Engineer: A phenylalanine on one of the target's strands lies at the centre of this site, with another on a nearby helix and acidic residues alongside. The target is small nuclear ribonucleoprotein E, and the binder is a nanobody, numbered sequentially rather than by an antibody scheme.

Target: MSSKQTKQTNLPPINLIFKFLQQSSVVTIWLYEQTQSRIQGKIRGFDEFMNIVIDDAVELSNGKKSELGRILLKGDNITLISSLDV

Starting nanobody: QVQLVESVGGLVQPGDSLRLSCAASGPTFSISSMAWFRQVPGKEREFVSHIFRSGRPFYADSVEGRFTISRDSAKRTVYLQMNTLAPEDTAAYYCAATLRRRLNWLEPEAFDSWGQGTLVTVSS

Folding the sequences together gives this model.
């Protein structure tokens, strides 16, 4: 299997988020104004405003990994969503 | 309290089409979104399709390309057009609605109101 990181404008297509959810993909999410940090986990749910629930979430920042559990990310803070296995 | 009533289902042949409707009554202006689920005896309810208030639809992979969800806000009705029906589509179909914006709308627990269910049988 080969996968490629999907580039995002300011808001990812909601259909791609739906596909990630259905496939139980592990996604990587970059947040607005946060350099050198990202969130990884599985999408559990979302709404039409791109608010996203992430399960088994971990924060990767400056070589440090922090387990966050289940979190809600507000859509206006998200800059990029990618999957390692799509 | 929102009440949901599905149309009568039916017995059809493989390849046939069938259109289900779900009429909502009560304080329907508060409905955030509506969905269709289906259930085969002995299994959990399975997500089929969802439509947000904006009209944006989503479909389970097993029905995408064959089923279409739509709504008529004037009549407070949601429809499920089912084309190219196959025996694996045989199930009880349920209309559901939620009054709150829910992020877990692929799960039955997200919905506040349910129809009584209507049987669709696809036989050869």

Analyst: Those are the target's Phe46 and Phe18. Every structure and outcome here is computed, and no affinity is measured.

Engineer: The binder's Arg101, in CDR3, rests against target Asp47 and Phe49. Is R101K predicted to outperform the starting design?

Analyst: No, it underperforms, and the start remains the baseline. The mutant has no reliable pose. Lysine keeps the charge, so arginine's broad, flat tip may matter here.

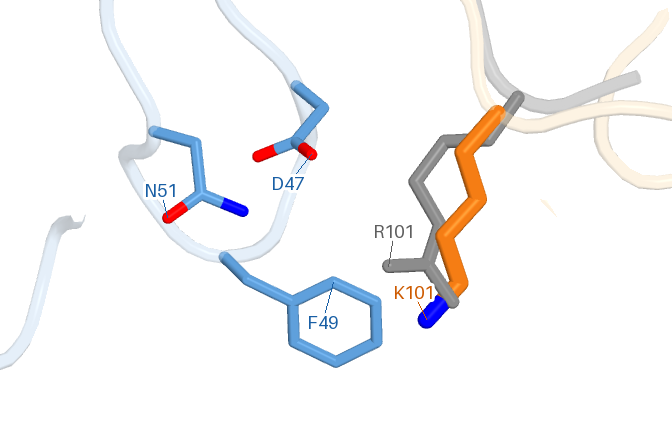
R101K near target Asp47, Phe49 and Asn51, with the old side chain gray, the new one orange and target residues blue. These views use one predicted model apiece and draw its polar contacts as dashes; the text follows the consensus of the predictions, so the two can differ.

Engineer: Also in CDR3, Arg102 grazes target Phe46 and Asn104 has no steady contact. Do R102D and N104L make a better binder in the model?

Analyst: Yes, far better, and both enter the baseline. The pose shifts: Leu104 nestles against target Phe18 and Phe46 and forms a backbone hydrogen bond with Phe46, while the binder's Trp105 moves onto the Arg44 strand. Covering those rings plausibly outweighs Asp102 sitting near the like-charged target Glu48, though neither replacement is isolated.

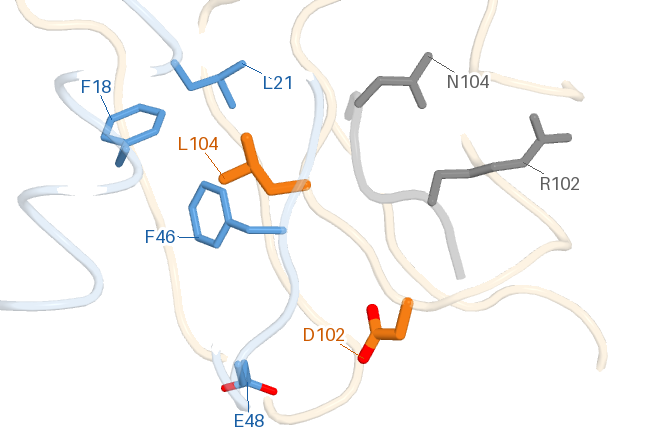
N104L and R102D near target Phe18, Phe46 and Glu48, with the old binder laid onto the new pose.

Engineer: Phe58, in CDR2, touches target Ile14, Phe18 and Phe46, and Leu104 shares both rings. How do you classify the predicted effect of F58I with L104Y?

Analyst: Binding is greatly decreased, with no dependable pose. Reshaping two residues on the same hydrophobic patch probably spoils the fit.

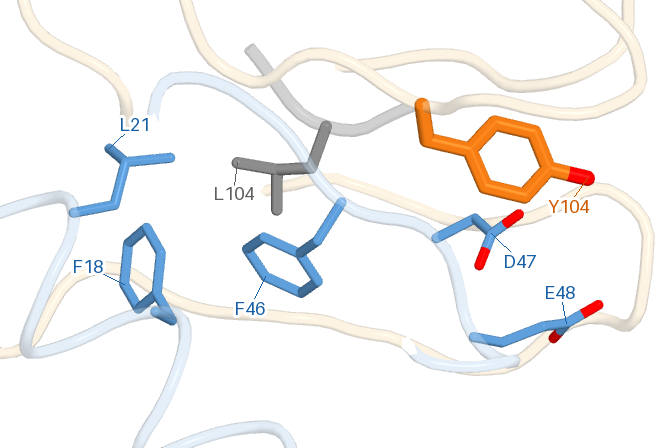
L104Y near target Phe18, Leu21 and Phe46.

Engineer: R56W replaces a CDR2 arginine lying against target Glu48, and F58L replaces the ring on that patch. Is predicted binding weaker or stronger?

Analyst: Much weaker. Trp56 reaches target Ile14 and hydrogen-bonds to Asn15, but Leu58 loses Ile14, and the salt bridges to target Asp47 and Arg44 disappear. The new contacts apparently cannot make up for these losses.

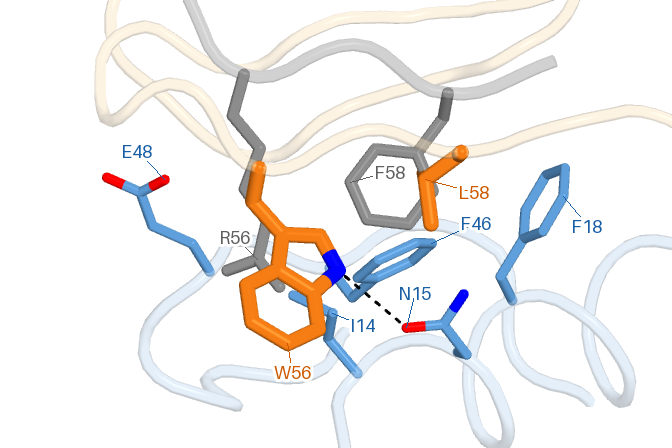
F58L and R56W near target Ile14, Asn15, Phe18, Phe46 and Glu48.

Engineer: In CDR2, Phe52 leans on target Asp47 and Glu48, while Arg53 has no steady partner. Do F52Y and R53N give a better or worse predicted binder?

Analyst: A far worse one. Tyr52 adds a hydrogen bond to the target's Phe46 backbone, but the binder's Arg101 loses its salt bridge with Asp47. Removing a positive charge near an acidic stretch might also hurt, but the causes can't be separated.

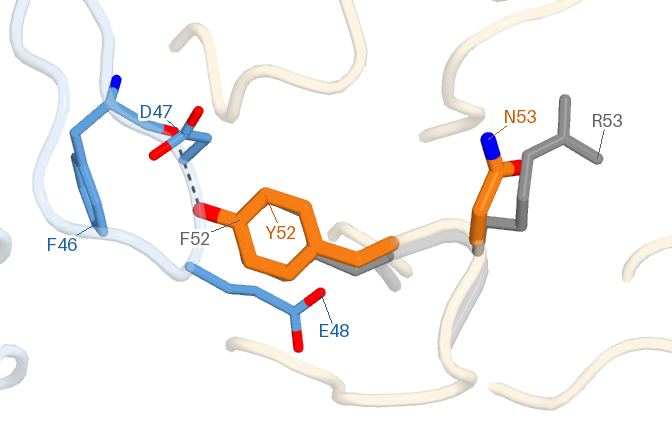
F52Y and R53N near target Phe46, Asp47 and Glu48.

Engineer: Ser54, in the same loop, hydrogen-bonds to target Glu48, and Tyr59 only brushes Phe18 and Gln22. Is S54G with Y59F expected to outperform the baseline?

Analyst: No, it underperforms. Phe59 stays peripheral, and Gly54 has no hydroxyl to offer Glu48, which seems the likelier cost.

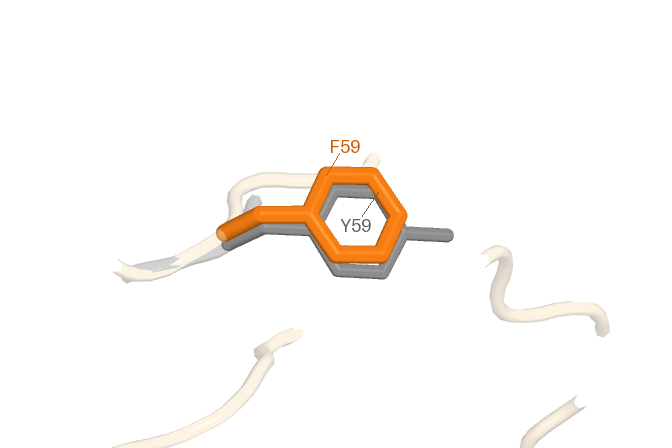
Y59F, with no target residue close enough to be drawn.

Engineer: Does F58V alone, replacing the ring against target Ile14, Phe18 and Phe46, improve predicted binding?

Analyst: No, it worsens it. Val58 retains only Phe18, so it appears too short to span the patch.

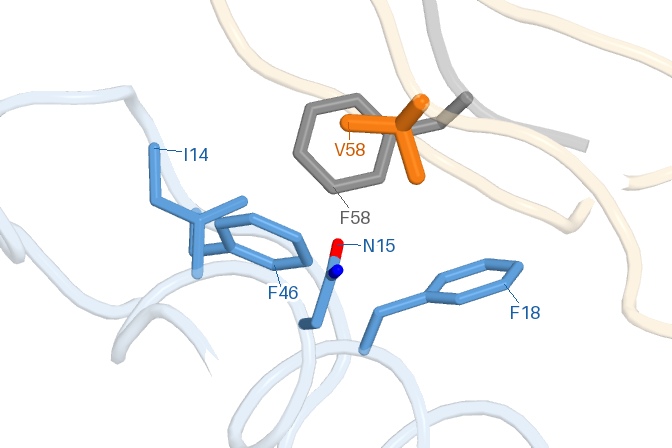
F58V near target Ile14, Asn15, Phe18 and Phe46.

Engineer: F52R and S54T change the ring beside target Asp47 and Glu48 and the serine bonded to Glu48. Is modelled binding increased, decreased or unchanged?

Analyst: Sharply decreased, and no pose is trustworthy. Arginine looks complementary to those acids, but charge may not substitute for a flat ring, and threonine's methyl could add crowding.

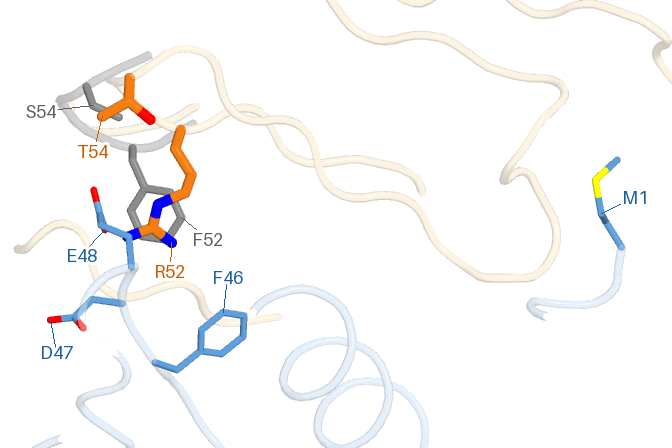
F52R and S54T near target Phe46, Asp47 and Glu48.

Engineer: Tyr59 skims target Phe18 and Gln22, and Leu104 sits against Phe18 and Phe46. Is the prediction weaker or stronger with Y59F and L104R?

Analyst: Far weaker. Phe59 remains marginal, but the pose shifts and Arg104 leaves the rings, ending up beside target Arg44 and Arg70. Lost hydrophobic contact and repulsion between positive charges are the probable reasons.

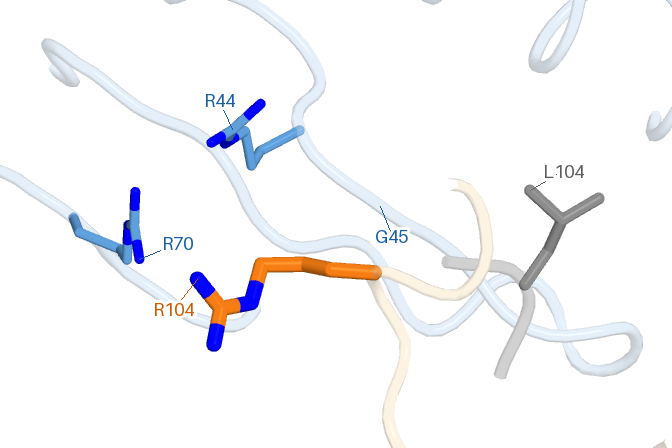
L104R near target Arg44, Gly45 and Arg70, with the old binder laid onto the new pose.

Engineer: Trp105, in CDR3, lies across target Arg44, Gly45 and Val53. Does W105T make the modelled binder better or worse?

Analyst: Better, and it joins the baseline. Thr105 hydrogen-bonds to the target's Arg44 backbone. The binder's Phe52 gains Phe46, Leu103 gains Gly45 and Glu107 settles against Arg44, although Arg101 and Leu103 let go of Asp47. A small polar residue may let the loop seat more closely along the strand.

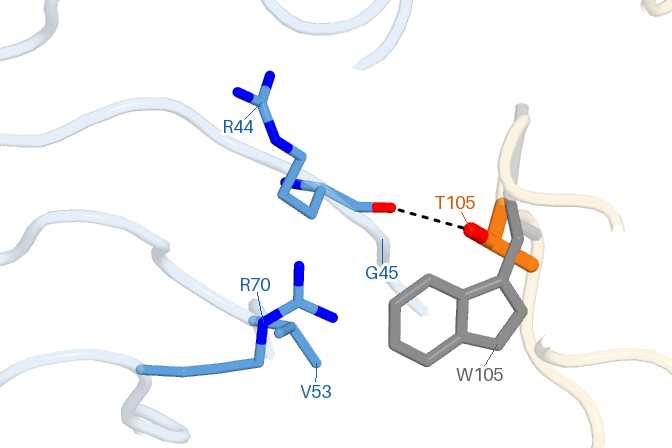
W105T near target Arg44, Gly45, Val53 and Arg70.

Engineer: Its neighbour Leu106 meets Leu21 and Gln22 on the target's helix. Is L106F predicted to outperform the baseline?

Analyst: No, it falls far behind and lacks a reliable pose. The loop as it stands may not accommodate the ring, but there are no contacts to show why.

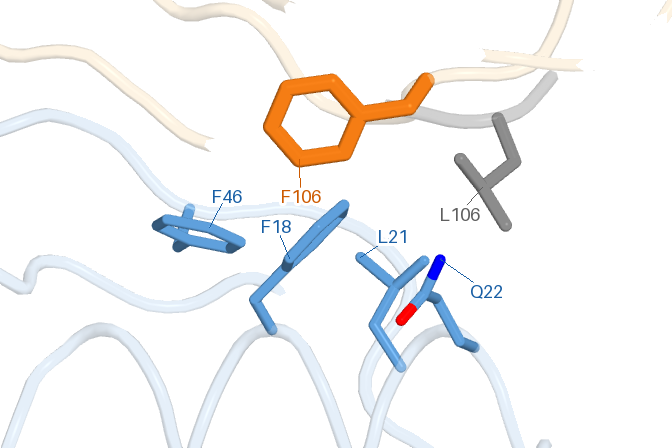
L106F near target Phe18, Leu21, Gln22 and Phe46.

Engineer: Leu104 covers target Phe18 and Phe46, and Leu106 covers Leu21 and Gln22. Do L104F and L106W improve the prediction?

Analyst: No, they make it much worse. Phe104 adds target Leu21 and Trp106 adds Phe18, but the binder's Asp61 loses its hydrogen bond to Gln22 and Glu107 slips off Arg44. Two larger rings on the same stretch of helix may displace the surrounding contacts.

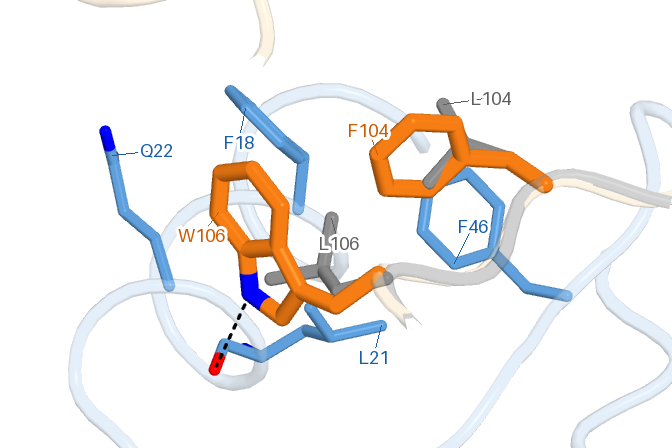
L104F and L106W near target Phe18, Leu21, Gln22 and Phe46.

Engineer: Tyr59 still makes only glancing contact with target Phe18 and Gln22. How do you classify Y59R's predicted effect on binding?

Analyst: Essentially unchanged, so the baseline keeps tyrosine. Arg59 is just as remote, which suggests this side chain contributes little.

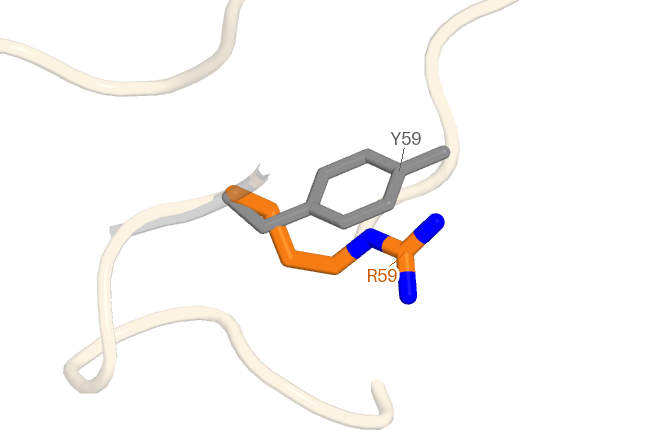
Y59R, with no target residue near enough to be shown.

Engineer: In CDR3, Leu103 rests on target Gly45 and Phe46, and Leu106 on Leu21 and Gln22. Is predicted binding weaker or stronger with L103F and L106F?

Analyst: Stronger, and both go into the baseline. Phe103 extends to target Asp47 and Val53, and Phe106 adds Phe18. Glycine has no side chain, so Gly45 plausibly leaves room for a flat ring. Since L106F alone is predicted to do so poorly, its effect seems to depend on position 103, though L103F is never isolated.

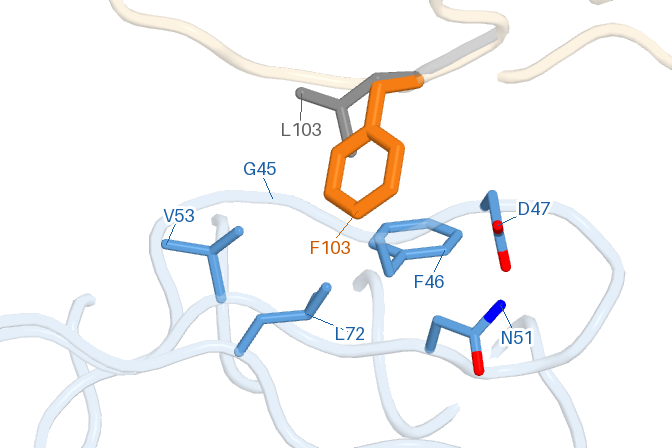
L103F near target Gly45, Phe46, Asp47 and Val53.

Engineer: The binder's Arg56 now forms a salt bridge with target Glu48. Does R56Q give a better or worse predicted binder?

Analyst: Neither; it stays comparable, and Arg56 is kept. Gln56 hardly reaches Glu48, so the bridge seems to be worth little, perhaps because water competes for it.

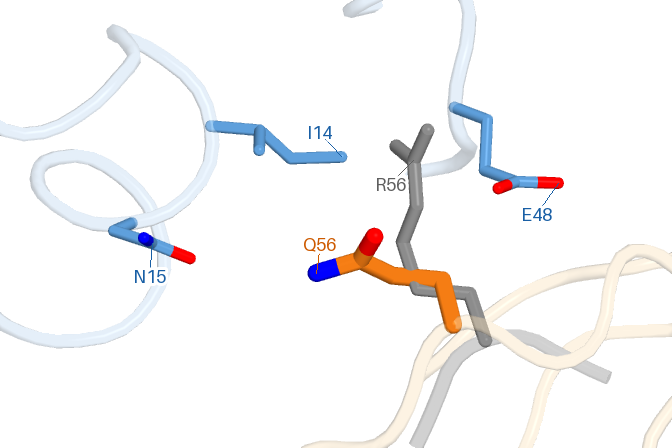
R56Q near target Ile14, Asn15 and Glu48.

Engineer: Phe58 contacts target Ile14, Asn15, Phe18 and Phe46, while Phe103 covers Gly45 to Asp47 and Val53. Is F58W with F103D expected to outperform the baseline?

Analyst: No, it underperforms badly, without a credible pose. Aspartate would swap a hydrophobic ring for a negative charge near target Asp47, and tryptophan may be too large. Either could be responsible.

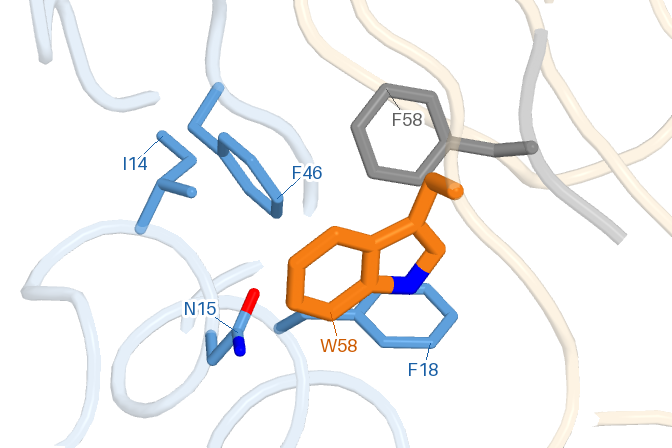
F58W near target Ile14, Asn15, Phe18 and Phe46.

Engineer: Leu104 still contacts target Phe18 and Phe46 and bonds to the Phe46 backbone. Does L104Y alone make a better binder in the model?

Analyst: No, a far worse one. Tyr104 keeps those contacts and adds Leu21, but the binder's Phe106 loses Phe18 and Asp61 loses contacts with Gln22. The larger ring probably crowds its neighbours off the helix.

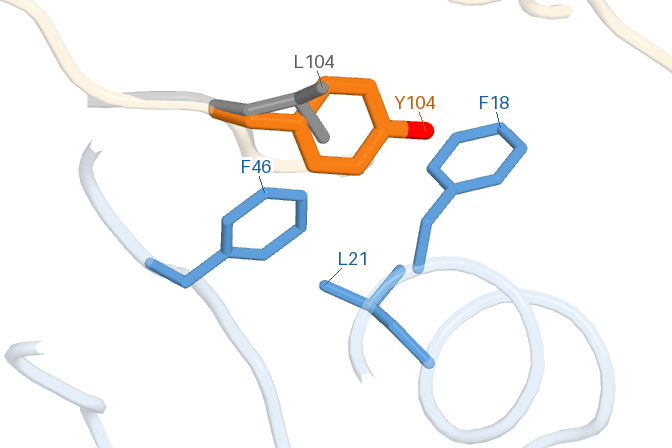
L104Y near target Phe18, Leu21 and Phe46.

Engineer: Which design is best overall?

Analyst: The one carrying R102D, L103F, N104L, W105T and L106F. It is predicted to bind far better than the start, with a confidently modelled interface.

Its sequence: QVQLVESVGGLVQPGDSLRLSCAASGPTFSISSMAWFRQVPGKEREFVSHIFRSGRPFYADSVEGRFTISRDSAKRTVYLQMNTLAPEDTAAYYCAATLRRDFLTFEPEAFDSWGQGTLVTVSS

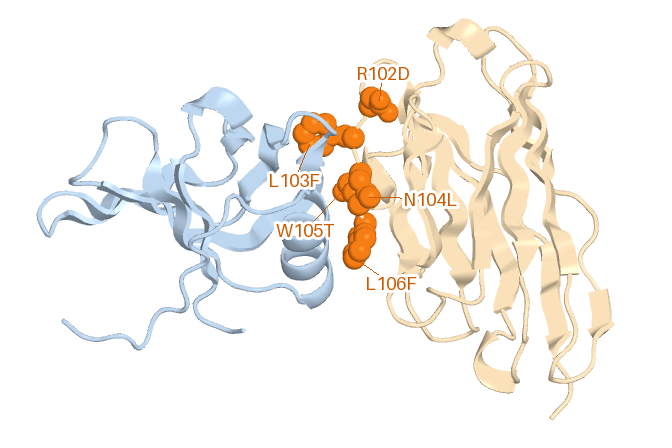
The whole final complex, with the target pale blue, the binder pale orange and side chains that differ from the start as orange spheres.

Engineer: What does this target want from a binder?

Analyst: The predictions favor closely fitted hydrophobic cover for target Phe18 and Phe46. That comes chiefly from the binder's Phe58 and from Leu104, which also bonds to the strand's backbone. They favor small, polar threonine at 105, and phenylalanines at 103 and 106 as a pair, reaching the target's strands and helix respectively.

Around that core, the favored design keeps Phe52 and Ser54 beside target Glu48, with Asp61 and Glu107 forming salt bridges to target Lys19 and Arg70. Positions 56 and 59 each tolerate the single replacement modelled there.

The predictions argue against shrinking Phe58, putting a ring at 104, or introducing Phe106 alone. Mutants with a charge at 52, 103 or 104 also fare poorly, though each carries a second replacement. Extra contacts are not enough when a side chain makes them at its neighbours' expense.